A leucine on a helix near the target's C-terminus lay at the heart of the site, ringed by side chains of the starting minibinder. The target was a ParB/Spo0J HTH domain-containing protein from Actinomycetota, possibly a single domain of it.

Target sequence: MRLPPDVQRRVAAGVLSAGHARALLSLEDEQSMEEMAKRIVAEGLSVRSVEELILVGAADGRERTKRIRKPKSRETAMADLVNDVQQRIADQLDTRVQVDGFMKNAARGKIVIECADGDDLRRIADLIDRR

Starting binder, 69 residues: SPKRYKIVLEKIGNVPMMYIIEVVDGEERVLAAAKLPNFDPEKPEDNEEEADKDPEVRKALRKLMAAIQ

Computed backbone of the complex, before any changes:
Amino acid sequence: MRLPPDVQRRVAAGVLSAGHARALLSLEDEQSMEEMAKRIVAEGLSVRSVEELILVGAADGRERTKRIRKPKSRETAMADLVNDVQQRIADQLDTRVQVDGFMKNAARGKIVIECADGDDLRRIADLIDRR
Amino acid sequence: SPKRYKIVLEKIGNVPMMYIIEVVDGEERVLAAAKLPNFDPEKPEDNEEEADKDPEVRKALRKLMAAIQ
């Protein structure tokens, strides 16, 4: 699959990077490539953001525009909720809380609360139960 | 060997899960697992007041702890 000529011009002009161009080749058709390239320029997307968008929304390039929700806004709301939950848990339990992956990929999000031993686990559970 | 514990919140697909994990000599064993129904960032609440929406994670942890007693 080759890049559309319009996309190639944007790369040559420095408007798109080589990394953007490589990410666009993962799309199945030229129209999807052109639409994503326009979006990259309009929104100032990083190569990493483009790679994530392609991974999540690879099916329908045109059908994407029907979705009213903004992926960036959803991830921001997710990050705010996770951060709020993490802070509430850490504040109430006075223990280590580890958050991994929620802001990068919601399907792989993980929160780990460490407990030193069975007494610590019971104490943490009791704190939760009283509140 | 001393037992250590972790409480893990993770999503499998779009389903949020909570686990209580026992760790002995580096080996992990799941003691309890529950679905965490109110861990949806797009629908964090229903029509209830703030007091009734006190942390859903705490409720799920309490139920899991009761189940492993």
């Amino acid at each position: 699959m080759r890049l559309p000529p319009d996309v190639q011009r944007r790369v040559a002009a420095g408007v798109l990077s080589a990394g953007h161009a490589r990410a666009l080749l993962s799309l199945e058709d030229e129209q999807s490539m052109e639409e994503m390239a326009k979006r990259i320029v309009a929104e100032g997307l990083s190569v990493r953001s483009v790679e994530e968008l392609i991974l999540v929304g690879a099916a329908d390039g045109r059908e994407r525009t029907k979705r009213i929700r903004k992926p960036k806004s959803r991830e921001t709301a997710m990050a705010d909720l996770v951060n709020d939950v993490q802070q509430r848990i850490a504040d109430q339990l006075d223990t280590r809380v580890q958050v991994d992956g929620f802001m990068k990929n919601a399907a792989r999000g993980k929160i780990v609360i460490e407990c030193a031993d069975g007494d610590d686990l019971r104490r943490i559970a009791d704190l939760i139960d009283r509140r | 060997s001393p037992k250590r514990y972790k409480i893990v919140l993770e999503k499998i697909g779009n389903v949020p899960m909570m686990y209580i994990i026992e760790v002995v000599d580096g080996e992990e064993r799941v003691l309890a697992a529950a679905k965490l129904p109110n861990f949806d960032p797009e629908k964090p609440e229903d029509n209830e007041e703030e007091a009734d929406k006190d942390p859903e994670v705490r409720k799920a942890l309490r139920k899991l702890m009761a189940a492993i007693q």

All structures here were computed, and every gain, loss or tie was likewise an estimate rather than a measurement.

That leucine, target Leu121, met binder Tyr5, Ile7, Ile20, Met65 and Ile68. The binder's first strand paired with a target strand through backbone hydrogen bonds to Gly109, Ile111, Ile113 and Cys115. From the binder's second helix, Leu61 rested against target Ile128 and Arg62 formed a salt bridge with target Asp129. Each candidate carried substitutions in the best binder so far, called the parent, and replaced it only by ranking better.

Tyr5Leu, Leu61Lys and Arg62Ala together were predicted to impair binding severely. In the parent, Tyr5 had lain against target Asp117, Gly118 and Leu121. The candidate could not be placed reliably, so its contacts were unknown. Losing the aromatic ring or putting a charge beside the hydrophobic target Ile128 could each have contributed.

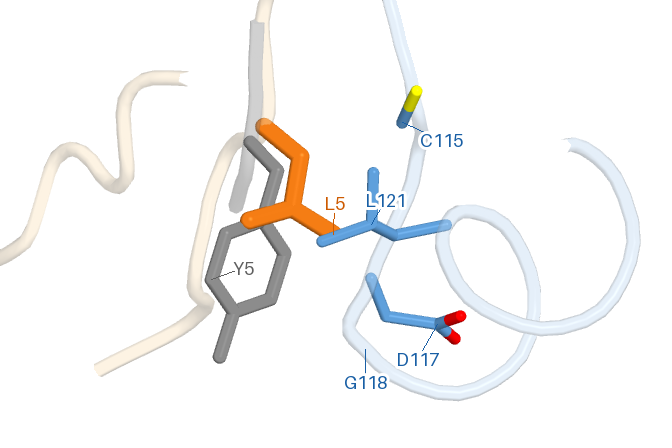
Tyr5Leu laid onto the parent's pose by target Cys115, Asp117, Gly118 and Leu121, with the old side chain gray, the new one orange and target residues blue. In every panel, a dashed line is a polar contact in that particular model; the text follows the consensus of the predictions, so the two can differ.

With Pro41Met, Val57Phe, Arg58Asp and Ile68Met, predicted binding was essentially unchanged. The binder sat differently, and position 68 on the second helix traded target Leu121 for Ile111, one hydrophobic partner for another. The other substituted positions had no lasting contact before or after.

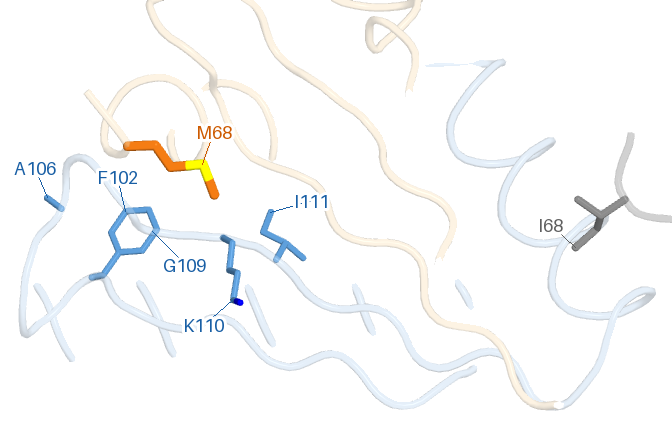
Ile68Met with target Phe102, Lys110 and Ile111, the parent overlaid on the new pose.

The candidate bearing Tyr5Met and Gly13Phe ranked worse and had no dependable binding orientation. Gly13, in a loop, had only grazed target Ala107. A flexible methionine may have been a poor replacement for the ring lying over target Gly118 and Leu121, although the bulkier loop residue could also have been responsible.

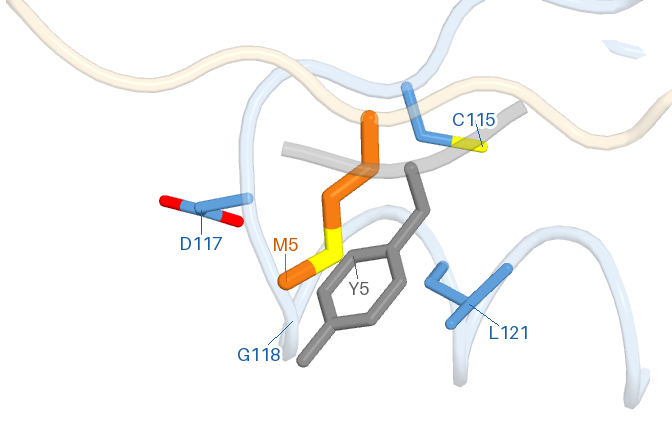
Tyr5Met with target Cys115, Asp117, Gly118 and Leu121.

Arg4Met, Pro55Asp and Arg58Trp came out level with the parent. The binder shifted, with Trp58 on its second helix just brushing target Val85. Met4 remained as marginal to target Cys115 and Ala116 as the arginine had been, and position 55 stayed off the interface. The new hydrophobic groups apparently found little to cover.

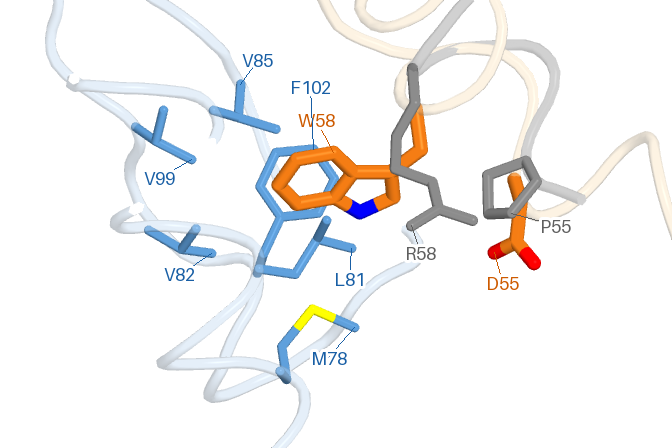
Arg58Trp and Pro55Asp with target Leu81, Val82, Val85 and Phe102, the parent overlaid on the new pose.

Gly13Ser, Phe39Leu, Arg58Tyr and Arg62Phe left the ranking about where it was. In a shifted pose, Ser13 made a backbone hydrogen bond with target Ala107, while Leu39, Tyr58 and Phe62 had no stable partners. The salt bridge to target Asp129 was gone, which suggested that it was dispensable or could be compensated.

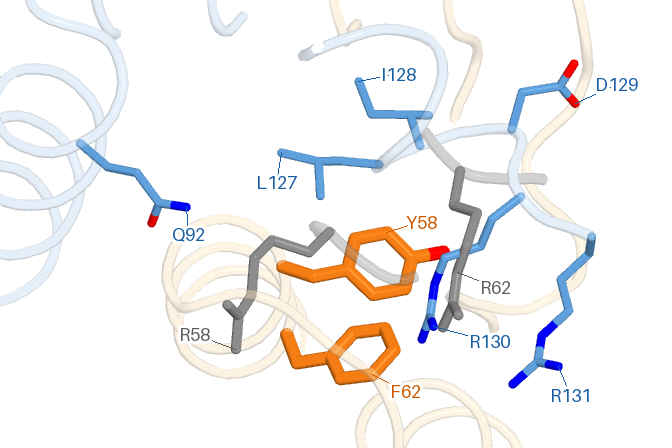
Arg58Tyr and Arg62Phe with target Gln92, Ile128, Asp129 and Arg131.

Leu9Phe, Arg58Leu, Lys59Arg and Met65Val made no clear difference to predicted binding. Phe9 kept the strand pairing with target Ile111 and also reached Ile113. The shorter Val65 gave up the methionine's contacts with target Leu121, Arg122 and Ala125, so a gain on the strand may have offset a loss on the helix. Positions 58 and 59 remained unengaged.

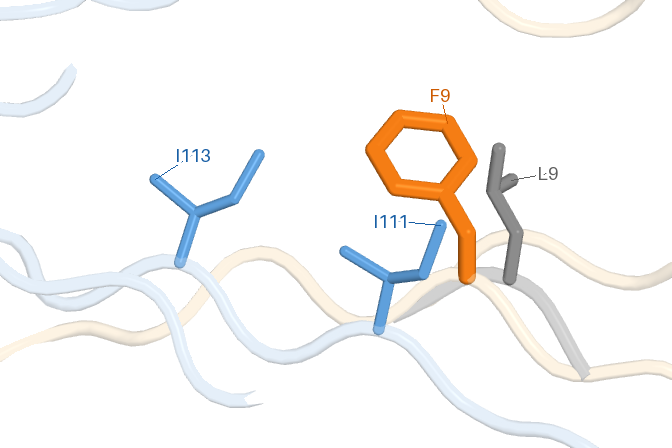
Leu9Phe with target Ile111 and Ile113, the parent overlaid on the new pose.

Glu42Arg with Gln69Glu ranked about the same as the parent. Loop residue Arg42 reached target Met78 and Ala106, and the terminal Glu69 formed a salt bridge with target Arg122. The new contacts brought no evident benefit, perhaps because mobile segments pay a price for being held still.

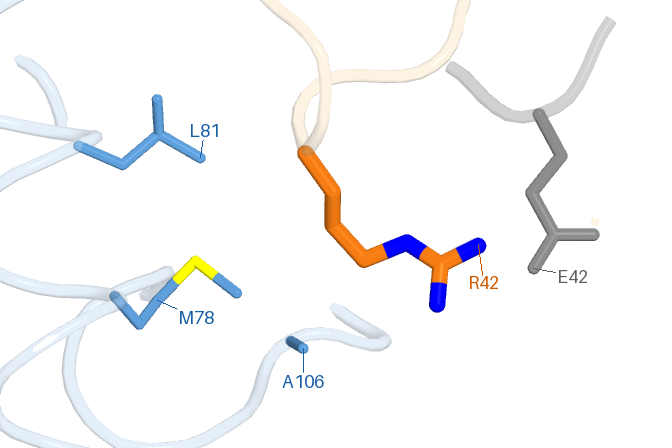
Glu42Arg with target Met78, Leu81 and Ala106, the parent overlaid on the new pose.

Val8Ile, Ala51Ser and Asp52Phe were predicted to improve binding greatly, and this candidate became the parent. Asp52 on the first helix had lacked a steady partner, whereas Phe52 settled against target Ile89, Ile111 and Ile113. Ile8 kept the valine's neighbours, target Lys110 and Val112, and Ser51 skimmed target Met103. As the binder shifted, Glu49 gained a salt bridge with target Arg88 and Leu61 reached target Ala125. Covering the isoleucine cluster with an aromatic ring was the likeliest explanation, though that substitution was not tested alone.

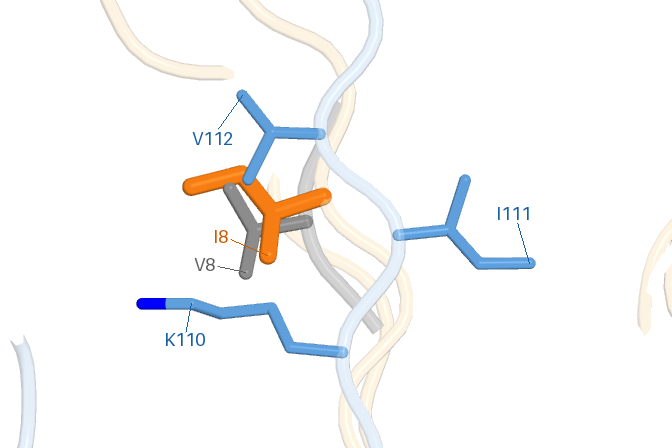
Val8Ile with target Lys110, Ile111 and Val112, the parent overlaid on the new pose.

With Lys53Ser, Leu61Phe and Arg62Leu, the modelled interface deteriorated. Position 61 left target Ala125 and Ile128 for Ile111, Leu62 could not bridge to target Asp129, and position 53 stayed peripheral. Ile68 picked up target Phe102, but the shifted binder lost the Lys11 backbone bond to target Gly109, the Glu49 salt bridge and the contact of Phe52 with target Ile113. The larger residue at 61 may have unseated the helix.

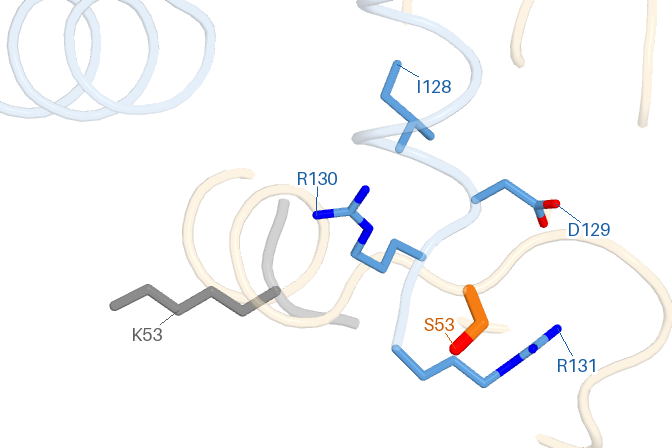
Lys53Ser with target Ile128, Asp129, Arg130 and Arg131, the parent overlaid on the new pose.

Glu10Tyr and Leu61Phe came out far behind in the prediction, with no trustworthy placement on the target. In the parent, Glu10 on the first strand had lain against target Lys110, where its negative charge was plausibly helpful. Leu61Phe again accompanied a decline, but the two effects could not be separated.

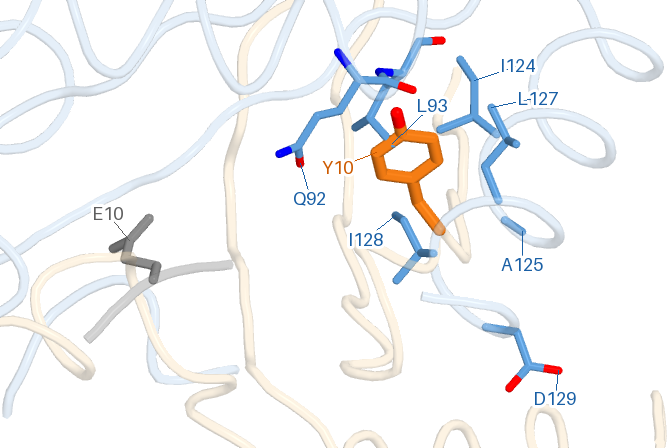
Glu10Tyr laid onto the parent's pose, with target Gln92, Leu93, Ala125 and Ile128 among the residues drawn.

Asn14Lys and Glu48Pro ranked better, and both were carried forward. Loop position 14 had no persistent contact in either form. On the first helix, Glu48 had touched target Val85, Phe102 and Met103, while Pro48 kept only Val85, so the contacts did not explain the gain. Removing a charge from a hydrophobic patch might have helped, and proline is often comfortable near the start of a helix.

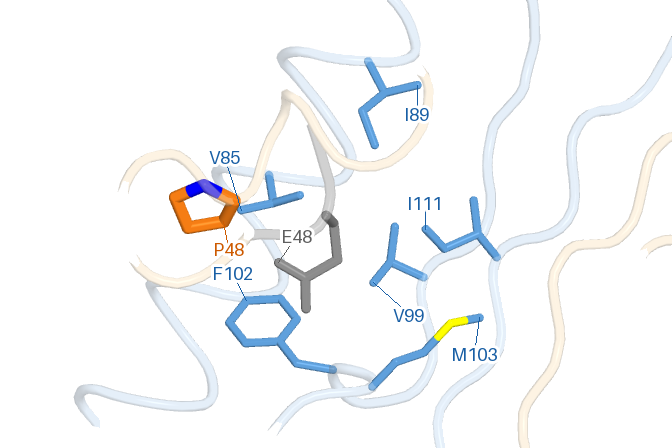
Glu48Pro with target Val85, Ile89, Phe102 and Met103.

After Leu9Phe, Glu10Leu, Lys11Ile and Arg62Asn, predicted binding was sharply reduced. The backbone bonds at positions 9 and 11 survived, and Ile11 added target Phe102. Phe9 reached target Ile113 and Ile128 while Phe52 lost target Ile111, suggesting that a ring tolerated earlier now competed with Phe52. Leu10 still touched target Lys110 but offered no complementary charge, and Asn62 exchanged the salt bridge with target Asp129 for a hydrogen bond. Any of these could have shared in the loss.

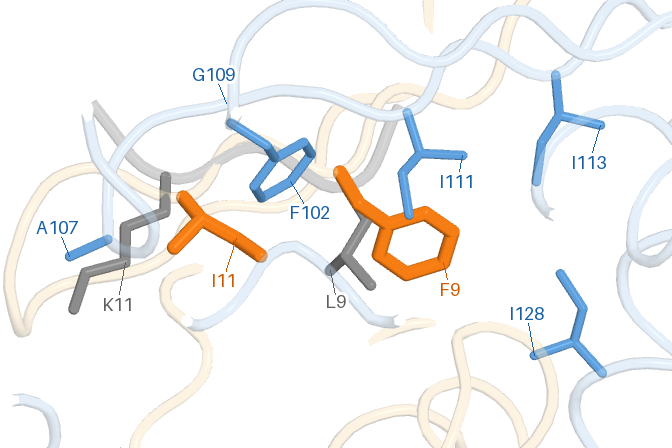
Leu9Phe and Lys11Ile with target Phe102, Ile111, Ile113 and Ile128, the parent overlaid on the new pose.

Lys3Pro, Pro41Val, Pro44Tyr and Phe52Tyr came out ahead in the prediction, giving a new parent. Tyr52 kept target Ile89 and Ile128, exchanged Ile111 and Ile113 for Gln92 and Leu93, and hydrogen-bonded to Gln92. Tyrosine seemed well suited to this hydrophobic surface with a polar rim. In the loops, Pro3 met target Glu114, Val41 met target Met103 and Tyr44 stayed free. The shift also gave Arg4 backbone bonds with target Cys115 and Ala116, extending the strand pairing, so no single substitution could take the credit.

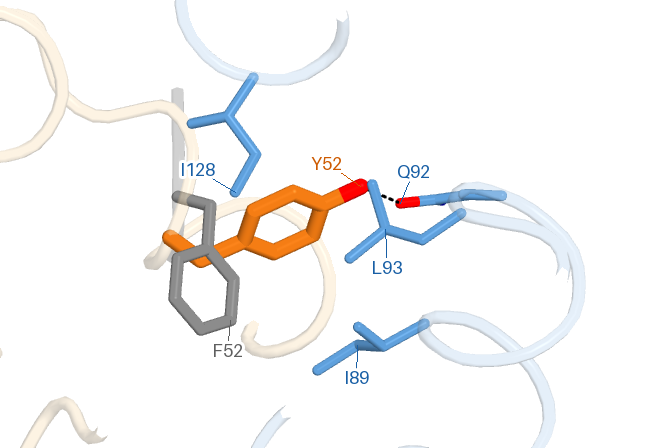
Phe52Tyr with target Ile89, Gln92, Leu93 and Ile128, the parent overlaid on the new pose.

The combination of Ile21Tyr, Glu28Val, Leu61Asp and Arg62Pro ranked far worse, and no reliable complex emerged. Strand positions 21 and 28 had been outside the interface. Asp61 put a charge where leucine had covered target Ala125 and Ile128, while Pro62 removed the salt-bridging side chain and probably distorted the second helix.

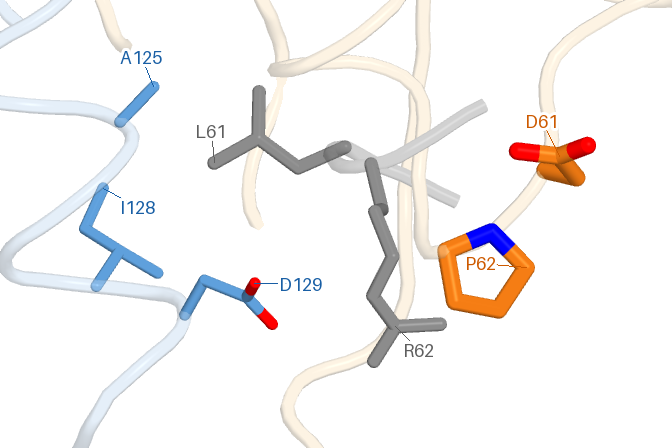
Leu61Asp and Arg62Pro laid onto the parent's pose by target Ala125, Ile128 and Asp129.

For Lys11Leu, Gly13Ile and Met65Leu, predicted binding held steady. Leu11 preserved the bond to target Gly109, as expected of a backbone interaction, and Ile13 leaned on target Ala107. Leu65 kept target Leu121 but not Ala125, and Glu10 slipped off target Lys110. These small gains and losses may have cancelled.

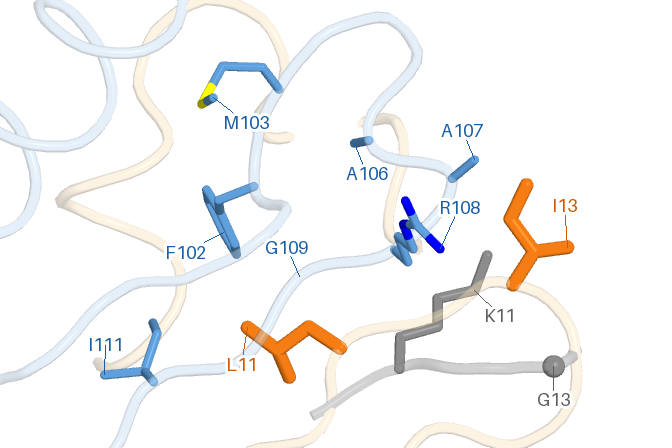
Lys11Leu and Gly13Ile with target Phe102, Ala107, Gly109 and Ile111.

Lys11Trp and Glu49Val roughly tied with the parent. Trp11 kept its backbone bond and spread across target Phe102, Arg108, Gly109 and Ile111. Val49 touched target Val85 and Arg88 but forfeited the salt bridge, and in the shifted pose Tyr52 no longer packed against target Gln92. The tryptophan's broader footprint may only have balanced the losses on the first helix.

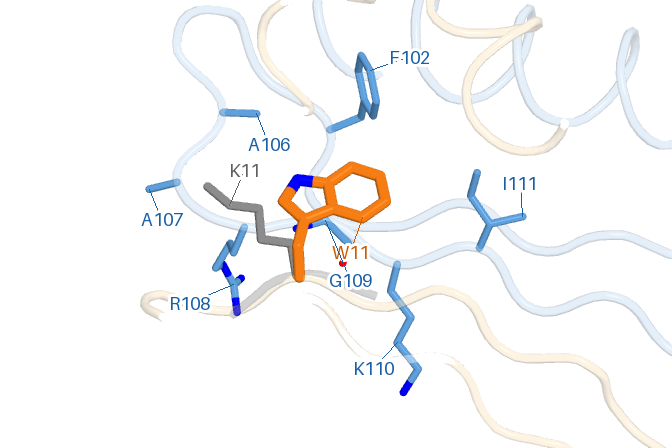
Lys11Trp with target Phe102, Arg108, Gly109 and Ile111.

Ile7Leu, Asp46Met, Glu49Met and Lys53Gln were predicted to impair binding. Leu7 stayed paired with the target strand, but its side chain left target Cys115 and Leu121 for Ile113. Met49 traded the bridge with target Arg88 for contact with Ile89, Met46 reached target Met103, and Gln53 remained against target Arg131. Tyr52 and Arg58 lost their packing with target Gln92 and Ile128, respectively. Since losing the bridge had been tolerated before, the altered branching at position 7 was a reasonable but unproven suspect.

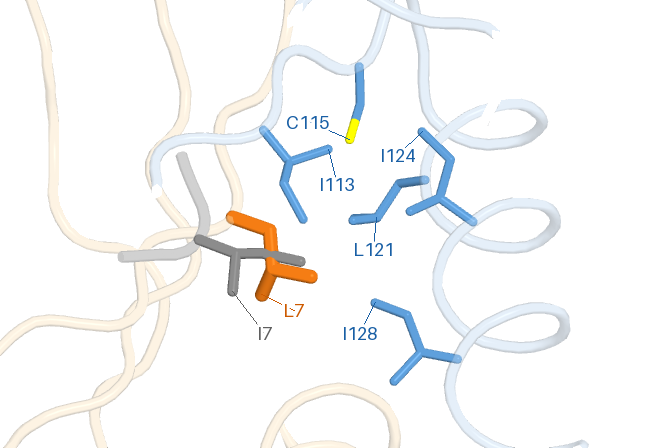
Ile7Leu with target Ile113, Cys115, Leu121 and Ile124.

With Glu10Ile, Val41Ile and Leu61Phe, the candidate fell behind in the prediction. Ile10 still met target Lys110, and Phe61 still met target Ala125 and Ile128. Ile41 moved from target Met103 to Phe102 and Ala106, and Arg58 lost its packing with target Arg131. These modest changes did not clearly explain the result, although every earlier candidate that replaced Glu10 or Leu61 had also declined.

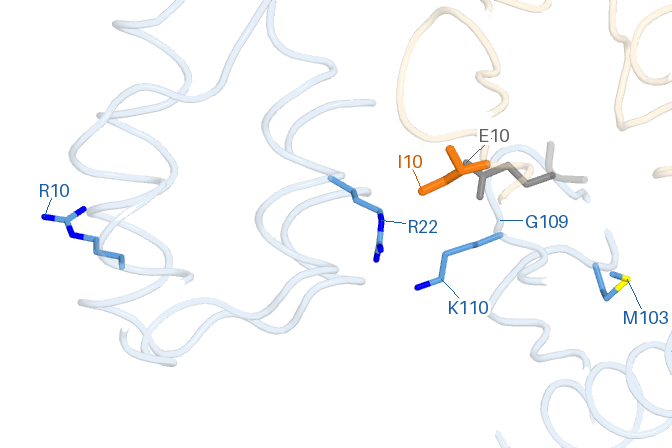
Glu10Ile with target Arg10, Arg22, Met103, Gly109 and Lys110.

The best design overall was the parent that introduced Tyr52. It differed from the start by Lys3Pro, Val8Ile, Asn14Lys, Pro41Val, Pro44Tyr, Glu48Pro, Ala51Ser and Asp52Tyr, ranked far better, and had a confidently modelled interface.

Final binder: SPPRYKIILEKIGKVPMMYIIEVVDGEERVLAAAKLPNFDVEKYEDNPEESYKDPEVRKALRKLMAAIQ

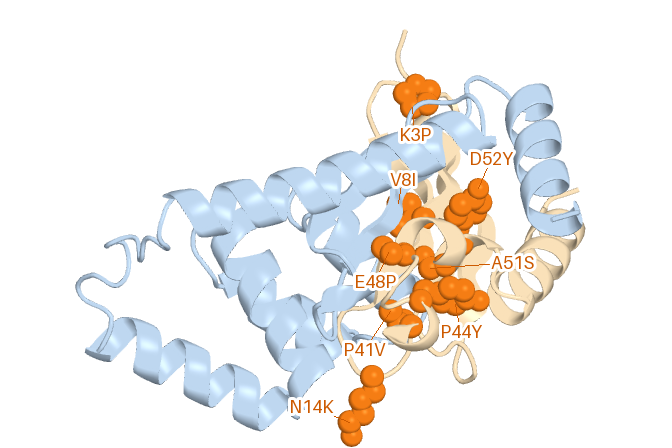
The final complex, with the target pale blue, the binder pale orange and side chains that differ from the start as orange spheres.

The predictions favored a binder strand, from Arg4 to Lys11, whose backbone paired with the target from Gly109 to Ala116. Along it they favored aromatic Tyr5 and beta-branched Ile7 against target Leu121, Ile8 over target Val112, leucine at 9, and acidic Glu10 beside target Lys110. Position 11 accepted quite different side chains.

On the first helix, they favored an aromatic residue at 52 over target Ile89 and Ile128, with tyrosine also bonding to target Gln92. The best design placed compact nonpolar residues nearby, Pro48 at target Val85 and loop residue Val41 at target Met103. On the second helix, they favored leucine at 61 against target Ala125 and Ile128. The salt bridges from Glu49 and Arg62 were retained, though each had been lost in a candidate that ranked level.

Because substitutions always came in groups, these preferences remained inferences. The predictions weighed against a charge or ring at 61, a nonaromatic residue at 5, leucine at 7, a hydrophobic residue at 10, proline at 62, and a ring at 9 once 52 was aromatic. Extra contacts at the edges of the site often left predicted binding unchanged.